# Reading an antibody interface with a TerB family protein

The starting design is an antibody Fv, made of a VH and a VL chain, modelled against a TerB family tellurite resistance protein from Cyanobacteriota.

Target sequence, possibly one domain of the protein: MTTQVLSSPPALDEMFAHVWTAGHLTRDERKTLMSVVLSSTLSAEEKEVLDRIFHAVRRGWLKILD

Starting design: VH: QVQLQESGPGLVKPSETLSLTCTVSGGFDPKVRQLWGWIRQPPGKGLEWIGSIGKARLTEYNPSLKSRVTISVDTSKNQFSLKMNSMTAADTAVYYCARSEYRRDYSGSYKYYFLIDYWGQGTLVTVSS VL: QSALTQPPSVSGAPGQRVAISCTGSSANINPRRGVHWYQQLPRTAPKLLIYGSNKRPSGVPDRFSGSQSGTSASLVITGLQPEDEADYFCQSTGRGGLSFVFGTGTKVTVL

Modelled complex:
């Protein structure tokens, strides 16, 4: 059985909307990102979203919350 | 009350770069989930979203304009800006700055969206020799 | 990218009902995302009229209403008044929840 991430396509784009407006990643959001990365073939749109989030993390622009 | 005011040149020569600034009265509130955007309207025509900037320097741009547009923010001056390279006559338009608000809507089936709740007055930019 | 489709114009006499459609692809209009409407009076900036497909901001008369079904949305003006003569634009959040997509615009004429 594929992971529950299949019920999360709205969760990834909604998470980006939260991150875009909040400027930080929460622990739950990091778990969601990891689950998406590990679980399935990503659409081109999903890959683009993940790449931008990871880029902002690498640049230190996006704050990481625990 | 938030007020937005565009400033910049009204005339730009072909091939040159447009640079506009939007001043946000009352400043940026870091606690509110907002985007800051630019929209344009050619005379007598419709609205075209150019792009928006949120936190962490995260931007989105209209794909048709992305190669020549940069949006940036200066929180110390309560401003955000638009640069658009390689201007042509087709870029003549009224340029608006705008604030968008993120909403979660639980009143029926769950929705989330961005709505534009404040617009600047607009500034006409003419591209002419 | 692709604009949402609206009729170029609609008209009605005072007191009548007019409706404006807004149609897009499933990438641009879907049940998880609202459609918003803006009124642009002559020579002014647009102003938010309807948000979340069917909600009115404070100060917007109840003769304005909105709805969404599938990949279409509708703005209805009942009791049409001369001051309603304006351009009306729909807007959605496009593919991925990140793009802003406007409709082509509808001119409402009050006869």
């Amino acid at each position: 059985m594929t992971t529950q991430v299949l019920s999360s396509p709205p969760a990834l784009d909604e998470m980006f909307a939260h991150v875009w407006t909040a400027g930080h990643l929460t622990r739950d959001e990091r778990k969601t990102l990891m689950s998406v990365v590990l679980s399935s073939t990503l659409s081109a749109e999903e890959k683009e979203v993940l790449d931008r989030i990871f880029h902002a993390v690498r640049r230190g622009w996006l704050k990481i919350l625990d | 009350q938030v007020q937005l005011q565009e400033s910049g040149p009204g005339l730009v020569k072909p091939s040159e770069t447009l640079s506009l600034t939007c001043t946000v009265s009352g400043g940026f509130d870091p606690k509110v989930r907002q985007l800051w955007g630019w929209i344009r309207q050619p005379p007598g025509k419709g609205l075209e979203w150019i792009g928006s900037i949120g936190k962490a320097r995260l931007t989105e741009y209209n794909p048709s304009l992305k190669s020549r547009v940069t949006i940036s923010v200066d929180t110390s001056k309560n401003q955000f800006s638009l640069k658009m390279n390689s201007m042509t006559a087709a870029d003549t338009a009224v340029y608006y700055c705008a604030r968008s608000e993120y909403r979660r809507d639980y009143s029926g089936s769950y929705k989330y969206y961005f709505l534009i709740d404040y617009w600047g007055q607009g500034t006409l930019v003419t591209v002419s020799s | 990218q692709s604009a949402l489709t609206q009729p170029p114009s609609v008209s009605g006499a005072p007191g009548q009902r007019v409706a404006i459609s807004c149609t897009g692809s499933s990438a641009n209009i879907n049940p998880r995302r609202g459609v918003h409407w803006y009124q642009q009076l002559p020579r002014t900036a647009p102003k938010l009229l309807i948000y979340g497909s069917n909600k009115r901001p404070s100060g917007v008369p109840d003769r304005f209403s909105g709805s969404q079904s599938g990949t279409s949305a509708s703005l209805v003006i009942t009791g049409l008044q001369p001051e309603d003569e304006a351009d009306y634009f729909c807007q959605s959040t496009g593919r991925g929840g990140l793009s802003f997509v406007f409709g082509t615009g509808t001119k409402v004429t009050v006869l």

The structures and effects described here come from a structural model, so treat them as plausible predictions that no experiment has checked. Numbering runs sequentially along each chain, without an antibody scheme. Binder residues carry a VH or VL label; the others belong to the target.

The Fv sits around a target helix running from Asp13 to Ala22. VH Leu35, VH Leu58 and VL Leu98 surround Trp20, while VH Phe114 covers Ala17 and Thr21. Salt bridges ring this patch: VH Arg104 and VL Arg32 with Glu14, VL Arg33 with Asp13, VL Arg95 with Glu45, and VH Glu60 with Arg52. Each variant is built on, and compared with, the best design so far, called the working design.

## 1. VH p.Gly54Val and VH p.Leu58Phe

Note on VH p.Gly54Val with VH p.Leu58Phe: predicted binding goes down sharply. In CDR-H2, VH Gly54 grazes Trp20, while VH Leu58 lies against Val19 and Trp20 and makes a backbone hydrogen bond to the latter. The variant cannot be placed reliably on the target. Crowding is a plausible cause, though the pair does not show which mutation is responsible. Neither is kept.

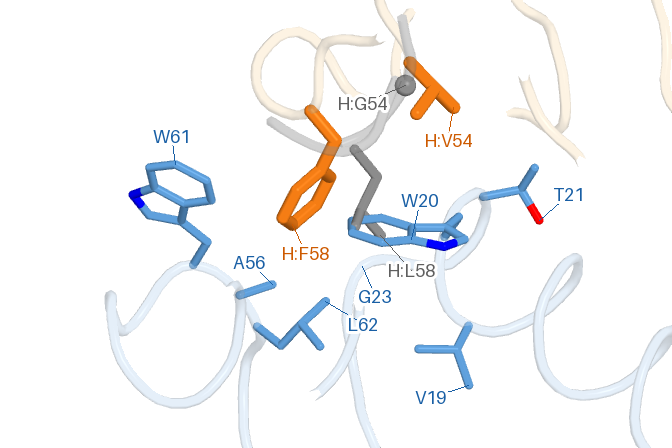
VH p.Gly54Val and VH p.Leu58Phe, with old side chains gray, new ones orange, and target residues including Val19, Trp20 and Thr21 blue. In every panel, a dashed line is a polar contact in that particular model; the description keeps to bonds found in a majority of the models.

## 2. VH p.Tyr112Asn and VL p.Arg95Lys

Note: VH p.Tyr112Asn with VL p.Arg95Lys is expected to strengthen the complex greatly. In CDR-H3, the asparagine stays against Glu14 but gives up the tyrosine's hydrogen bond and packing with Asp13. In CDR-L3, the lysine only skims Glu45 and nearby residues, where arginine made a salt bridge. Elsewhere, VH Ala56 gains contact with Gly23, and VL Leu98 with Val49. The local losses do not explain the gain, and neither mutation can take sole credit. Both enter the working design.

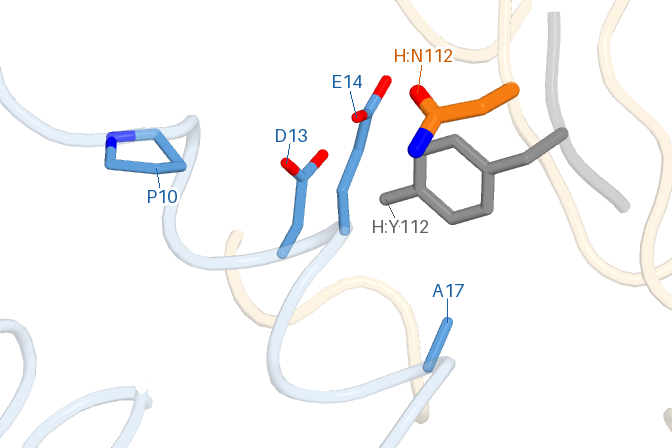
VH p.Tyr112Asn beside target Pro10, Asp13, Glu14 and Ala17.

## 3. VL p.Ser99His

When you put VL p.Ser99His into the binder, predicted affinity falls. The CDR-L3 serine hydrogen-bonds to Glu45, whereas histidine finds no lasting partner. A short hydroxyl probably meets this carboxylate at a distance and angle that the ring cannot match. Serine stays.

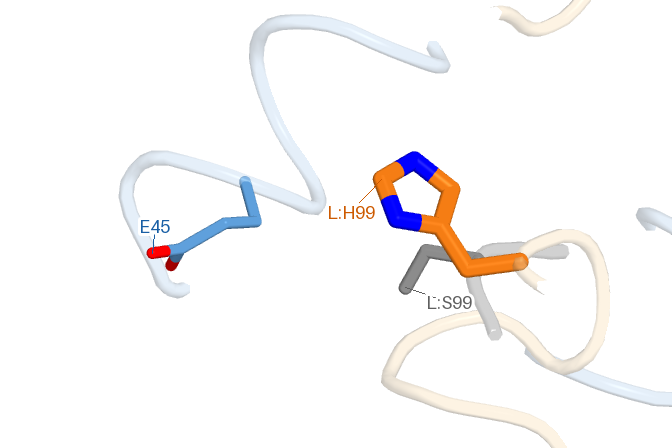
VL p.Ser99His beside target Glu45.

## 4. VH p.Arg104Phe

Introduced into this binder, VH p.Arg104Phe is a major setback for predicted binding. The CDR-H3 arginine forms a salt bridge with Glu14; phenylalanine merely brushes Gln4. Removing a positive charge beside this acidic part of the helix is a likely cause, although contacts also shift in CDR-H1 and CDR-H2. Arginine is retained.

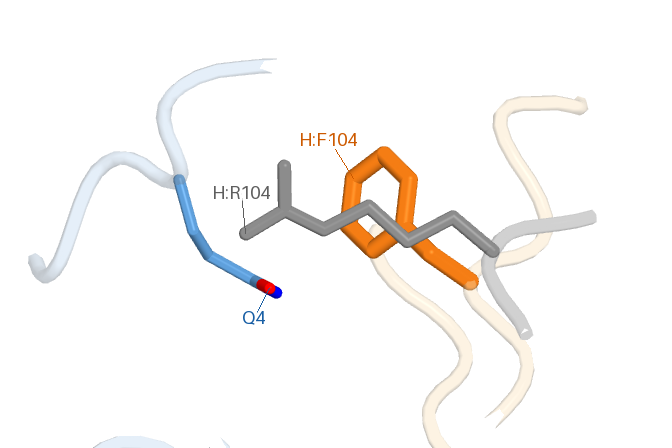
VH p.Arg104Phe near target Gln4, with the old binder laid onto the new pose.

## 5. VH p.Glu60Thr

Note on VH p.Glu60Thr: modelled binding goes up. The CDR-H2 glutamate pairs with Arg52 but also sits close to the negative Glu45. Threonine has neither interaction and lightly touches Trp20. VH Thr59 loses a backbone hydrogen bond to Arg52, and VH Lys66 no longer sits near that like charge. Relief from repulsion may outweigh the lost bonds, so judge a salt bridge together with its neighbours. The mutation is carried forward.

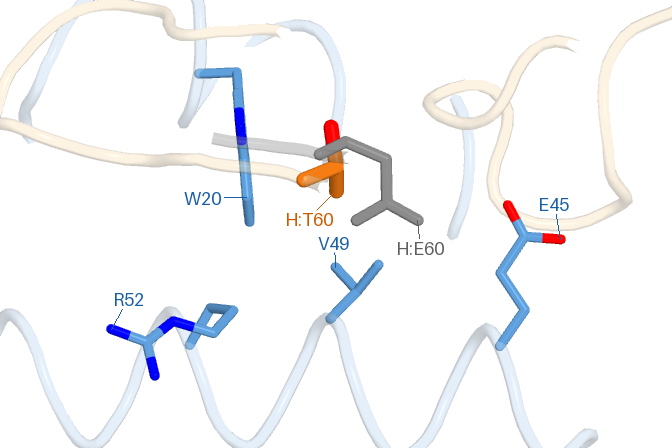
VH p.Glu60Thr among target Trp20, Glu45, Val49 and Arg52.

## 6. VH p.Thr60Tyr and VL p.Arg32Lys

Note: VH p.Thr60Tyr with VL p.Arg32Lys is expected to weaken the complex. Tyrosine reaches beyond threonine to lie against Glu45, Glu48 and Val49. At VL position 32 in CDR-L1, neither residue holds a steady contact at this stage. The ring may keep water from the two carboxylates, which is costly, but the mutations' effects cannot be separated. Both are dropped.

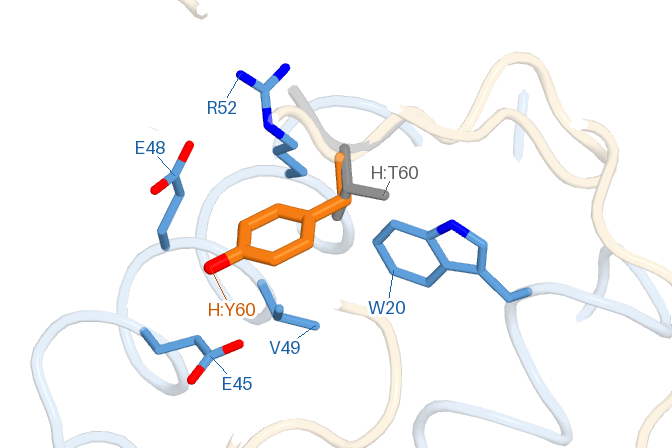
VH p.Thr60Tyr among target Trp20, Glu45, Glu48, Val49 and Arg52.

## 7. VH p.Gly54Ile

When you put VH p.Gly54Ile into the binder, computed affinity falls steeply. Glycine's slight contact with Trp20 gives way to a complex with no dependable arrangement. This time the position is tested alone, suggesting that the loop needs either the space glycine leaves or the backbone angles it permits. Glycine stays.

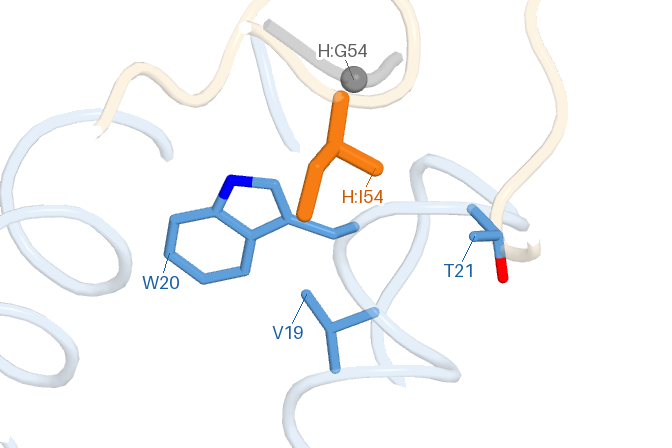
VH p.Gly54Ile laid onto the earlier design's pose, beside target Val19, Trp20 and Thr21.

## 8. VL p.Gly96Pro and VL p.Leu98Phe

Introduced together, VL p.Gly96Pro and VL p.Leu98Phe are a setback for predicted binding. Proline presses against Glu45, Glu46 and Val49, where glycine made only glancing contacts. Phenylalanine keeps the leucine's contact with Trp20 but trades Val49 for Phe16 and Ala17. VL Lys95 loses its backbone hydrogen bond to Glu45, hinting that a stiffer or bulkier CDR-L3 sits less comfortably. Either mutation could be responsible, and neither is kept.

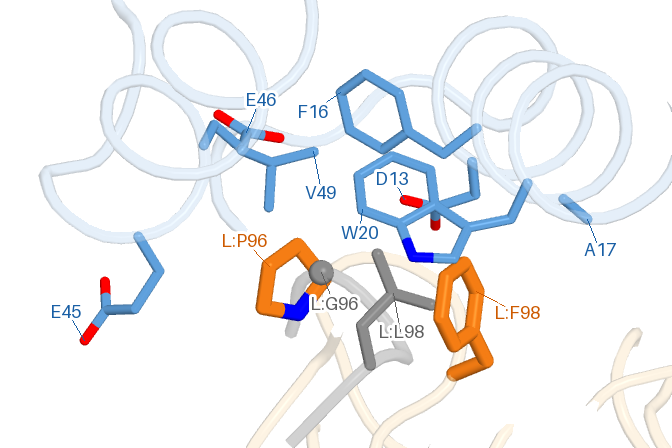
VL p.Gly96Pro and VL p.Leu98Phe near target Phe16, Ala17, Trp20, Glu45, Glu46 and Val49.

## 9. VH p.Ala56Asn

Note on VH p.Ala56Asn: predicted binding goes down a long way. The CDR-H2 alanine nestles against Gly23 and Leu62. Asparagine keeps Gly23 and hydrogen-bonds to the Trp20 backbone, but leaves Leu62. Packing also disappears between VH Leu35 and Trp20, VH Leu58 and Val19, and VH Arg33 and Thr21. The larger polar group seems to gain its bond by unsettling the central patch. Alanine remains.

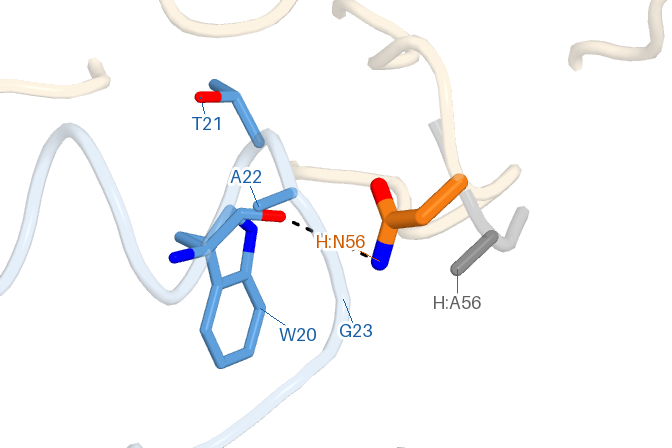
VH p.Ala56Asn beside target Trp20, Thr21, Ala22 and Gly23, with the old binder laid onto the new pose.

## 10. VH p.Thr60Arg

Note: VH p.Thr60Arg is expected to weaken the complex. Where threonine hardly reaches the target, arginine rests on Trp20 and Val49 and forms a salt bridge with Glu45. However, VL Lys95 loses its backbone bond to that glutamate, and VH Ala56 leaves Gly23. Taken with the glutamate and tyrosine results, this suggests that a small neutral residue interferes least with its neighbours here. Threonine stays.

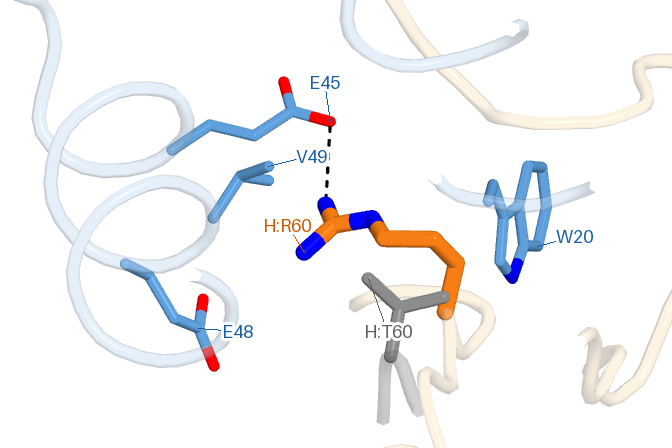
VH p.Thr60Arg among target Trp20, Glu45, Glu48 and Val49.

## 11. VH p.Lys55Arg and VL p.Gly97Arg

When you put VH p.Lys55Arg and VL p.Gly97Arg into the binder, predicted affinity falls sharply. VH Arg55 preserves the lysine's backbone bond with Trp20 and adds hydrogen bonds to the Thr21 and Ala22 backbones. VL Arg97 forms a salt bridge with Asp13, where glycine had no stable contact. Yet VL Lys95 loses its bond to Glu45, and VL Leu98 leaves Val49. A distorted CDR-L3 is one possible explanation, but neither mutation is tested alone. Both are discarded.

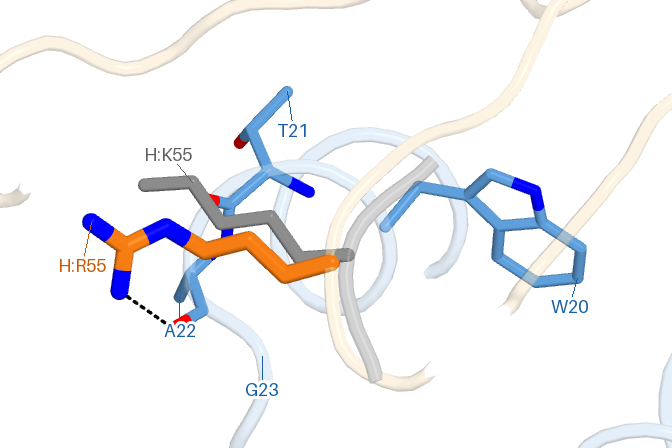
VH p.Lys55Arg beside target Trp20, Thr21, Ala22 and Gly23.

## 12. VH p.Phe114Arg

Introduced into this binder, VH p.Phe114Arg is a severe setback for modelled binding. The CDR-H3 phenylalanine covers Ala17 and Thr21; with arginine, no trustworthy placement emerges. These small target residues offer methyl groups to a flat ring, and probably little to compensate for burying a charge. Phenylalanine is retained.

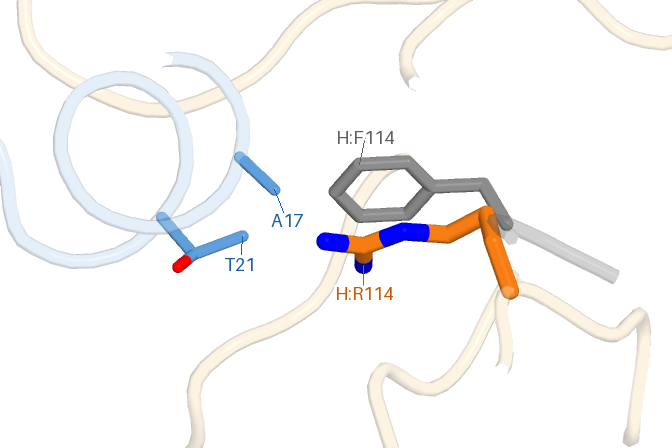
VH p.Phe114Arg with target Ala17 and Thr21.

## 13. VL p.Gly96Thr

Note on VL p.Gly96Thr: predicted binding goes up. Glycine only skirts the surface, while threonine fits against Phe16, Glu45, Glu46 and Val49, and hydrogen-bonds to Glu45 through both backbone and side chain. VH Leu58 also gains contact with Arg52. Threonine's methyl and hydroxyl appear to suit this partly hydrophobic, partly acidic site; the earlier proline could pack but could not donate hydrogen bonds. The mutation joins the working design.

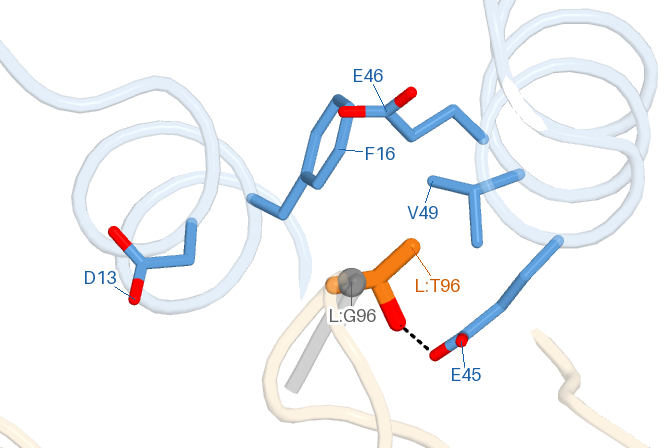
VL p.Gly96Thr among target Asp13, Phe16, Glu45, Glu46 and Val49.

## 14. VH p.Gln34Lys and VH p.Phe114Asp

Note: VH p.Gln34Lys with VH p.Phe114Asp is expected to weaken the complex. In CDR-H1, lysine grazes Thr21 just as glutamine does. Aspartate abandons the ring's contacts with Ala17 and Thr21, and VH Tyr110 lets go of Glu14. Losing the phenylalanine is the likelier cause given variant 12, though the lysine may contribute. Neither is carried forward.

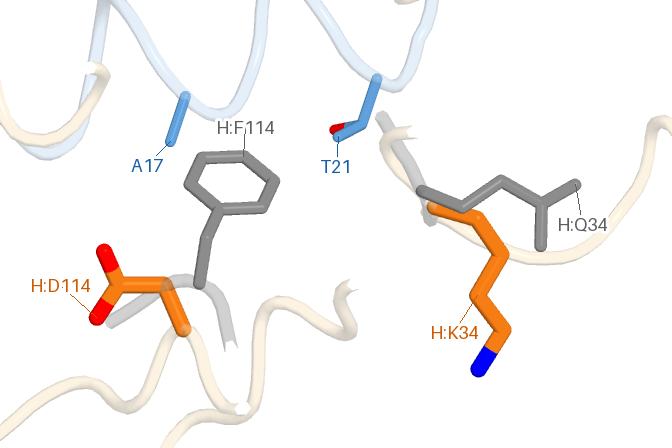
VH p.Gln34Lys and VH p.Phe114Asp with target Ala17 and Thr21.

## 15. VH p.Leu35Phe and VH p.Gly54Asp

When you put VH p.Leu35Phe and VH p.Gly54Asp into the binder, computed affinity falls heavily. Both original residues border Trp20, the CDR-H1 leucine closely and the glycine lightly. The variant has no reliable binding position, so its contacts cannot be read. This fits the other replacements of VH Gly54 and leaves the phenylalanine's own effect unknown. Both are dropped.

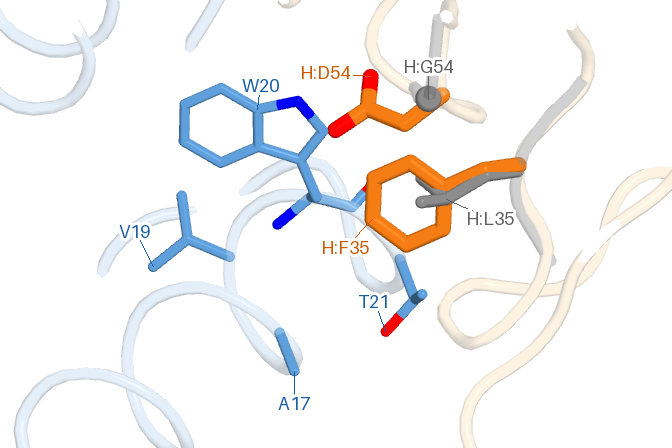
VH p.Leu35Phe and VH p.Gly54Asp laid onto the earlier design's pose, near target Ala17, Val19, Trp20 and Thr21.

## 16. VH p.Lys55Tyr

Introduced into this binder, VH p.Lys55Tyr is a large setback for predicted binding. Tyrosine preserves the backbone bond with Trp20 and the packing along Thr21, Ala22 and Gly23. It loses the hydrogen bond that lysine now makes to the Thr21 backbone, and VH Leu58 leaves Arg52. A flexible amine may suit the exposed carbonyls at this helix end, although these modest changes do not fully explain so large a drop. Lysine stays.

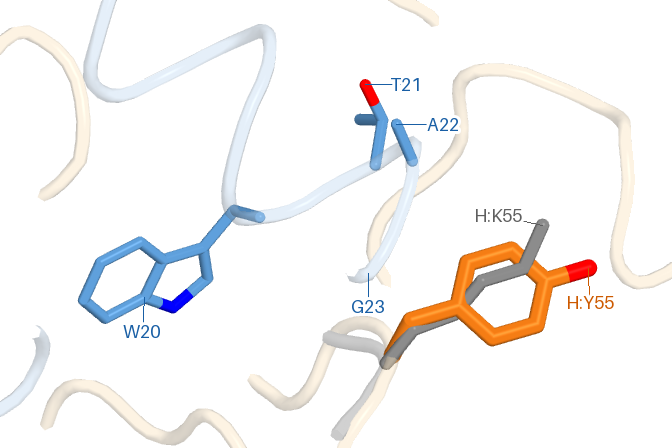
VH p.Lys55Tyr beside target Trp20, Thr21, Ala22 and Gly23.

## 17. VL p.Arg32Gln

Note on VL p.Arg32Gln: predicted binding stays about where it is. By now this arginine only brushes Ala11 and Asp13, and glutamine makes no persistent contact. Elsewhere, VH Tyr110 loses Glu14 while VL Gln1 gains a hydrogen bond to Glu45. The position appears peripheral, and the working design is unchanged.

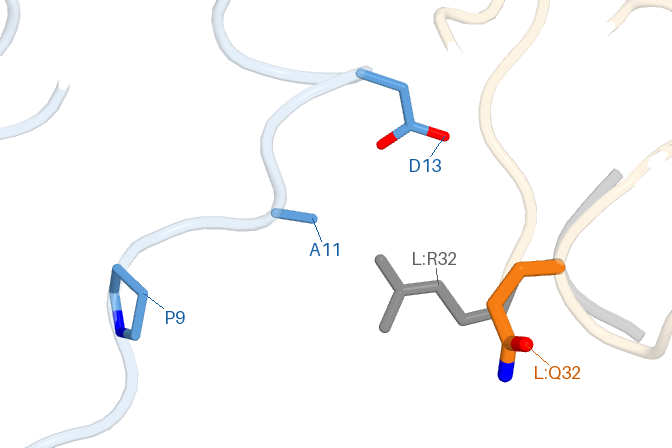
VL p.Arg32Gln near target Pro9, Ala11 and Asp13.

## 18. VH p.Tyr110Arg

Note: VH p.Tyr110Arg is expected to leave the complex about as strong as before. The CDR-H3 tyrosine lies against Glu14 and hydrogen-bonds to it; arginine substitutes a salt bridge. The two ways of engaging this carboxylate seem roughly equivalent, and tyrosine is kept.

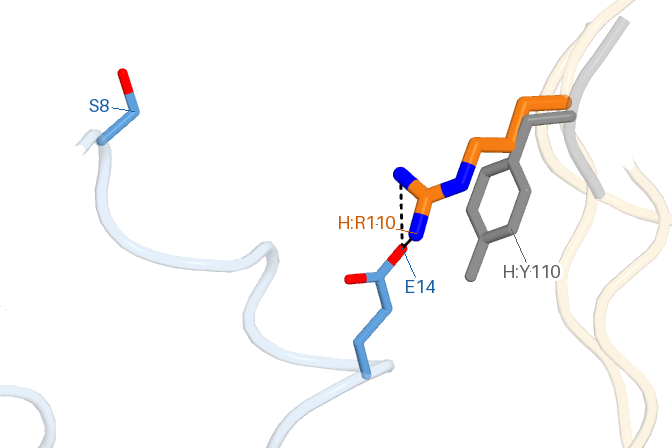
VH p.Tyr110Arg near target Ser8 and Glu14.

## What this target wants from a binder

The best design overall is variant 13, which carries VH p.Glu60Thr, VH p.Tyr112Asn, VL p.Arg95Lys and VL p.Gly96Thr. It is predicted to bind far better than the starting design, and its interface is modelled with confidence.

Final design: VH: QVQLQESGPGLVKPSETLSLTCTVSGGFDPKVRQLWGWIRQPPGKGLEWIGSIGKARLTTYNPSLKSRVTISVDTSKNQFSLKMNSMTAADTAVYYCARSEYRRDYSGSYKNYFLIDYWGQGTLVTVSS VL: QSALTQPPSVSGAPGQRVAISCTGSSANINPRRGVHWYQQLPRTAPKLLIYGSNKRPSGVPDRFSGSQSGTSASLVITGLQPEDEADYFCQSTGKTGLSFVFGTGTKVTVL

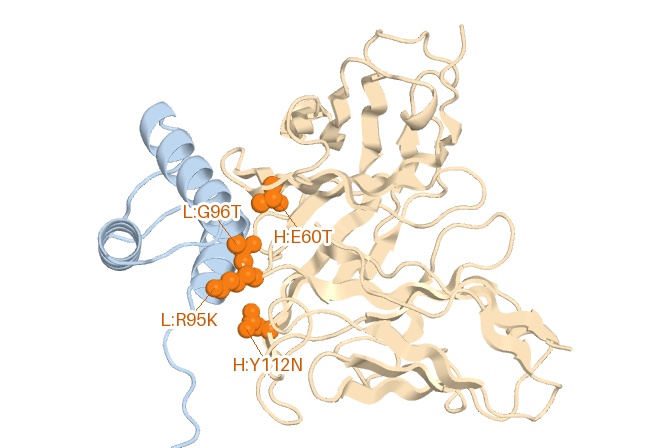
The whole final complex, with the target pale blue, the binder pale orange, and side chains that differ from the start as orange spheres.

The predictions favor a close hydrophobic fit around Trp20, supplied by VH Leu35, VH Leu58 and VL Leu98, with the ring of VH Phe114 over Ala17 and Thr21. Where CDR-H2 meets the helix end, they favor glycine at VH 54, lysine at VH 55 and a small alanine at VH 56.

Around Glu45, they favor short, neutral hydroxyl side chains: VL Thr96 and VL Ser99 as hydrogen-bond partners, and VH Thr60 as an unobtrusive neighbour. Asp13 pairs with VL Arg33, and Glu14 accepts tyrosine or arginine at VH 110. Arginine is strongly preferred to phenylalanine at VH 104, although its salt bridge is not among the final design's main contacts. VH Asn112 and VL Lys95 are supported only as a pair.

The predictions argue against enlarging VH Gly54 or VH Ala56, placing a ring at VH 55, and putting a charge at VH 60 or VH 114. Several variants add a hydrogen bond or salt bridge and still fare worse, so the favored new contact is one that leaves the fit around Trp20 and Glu45 intact.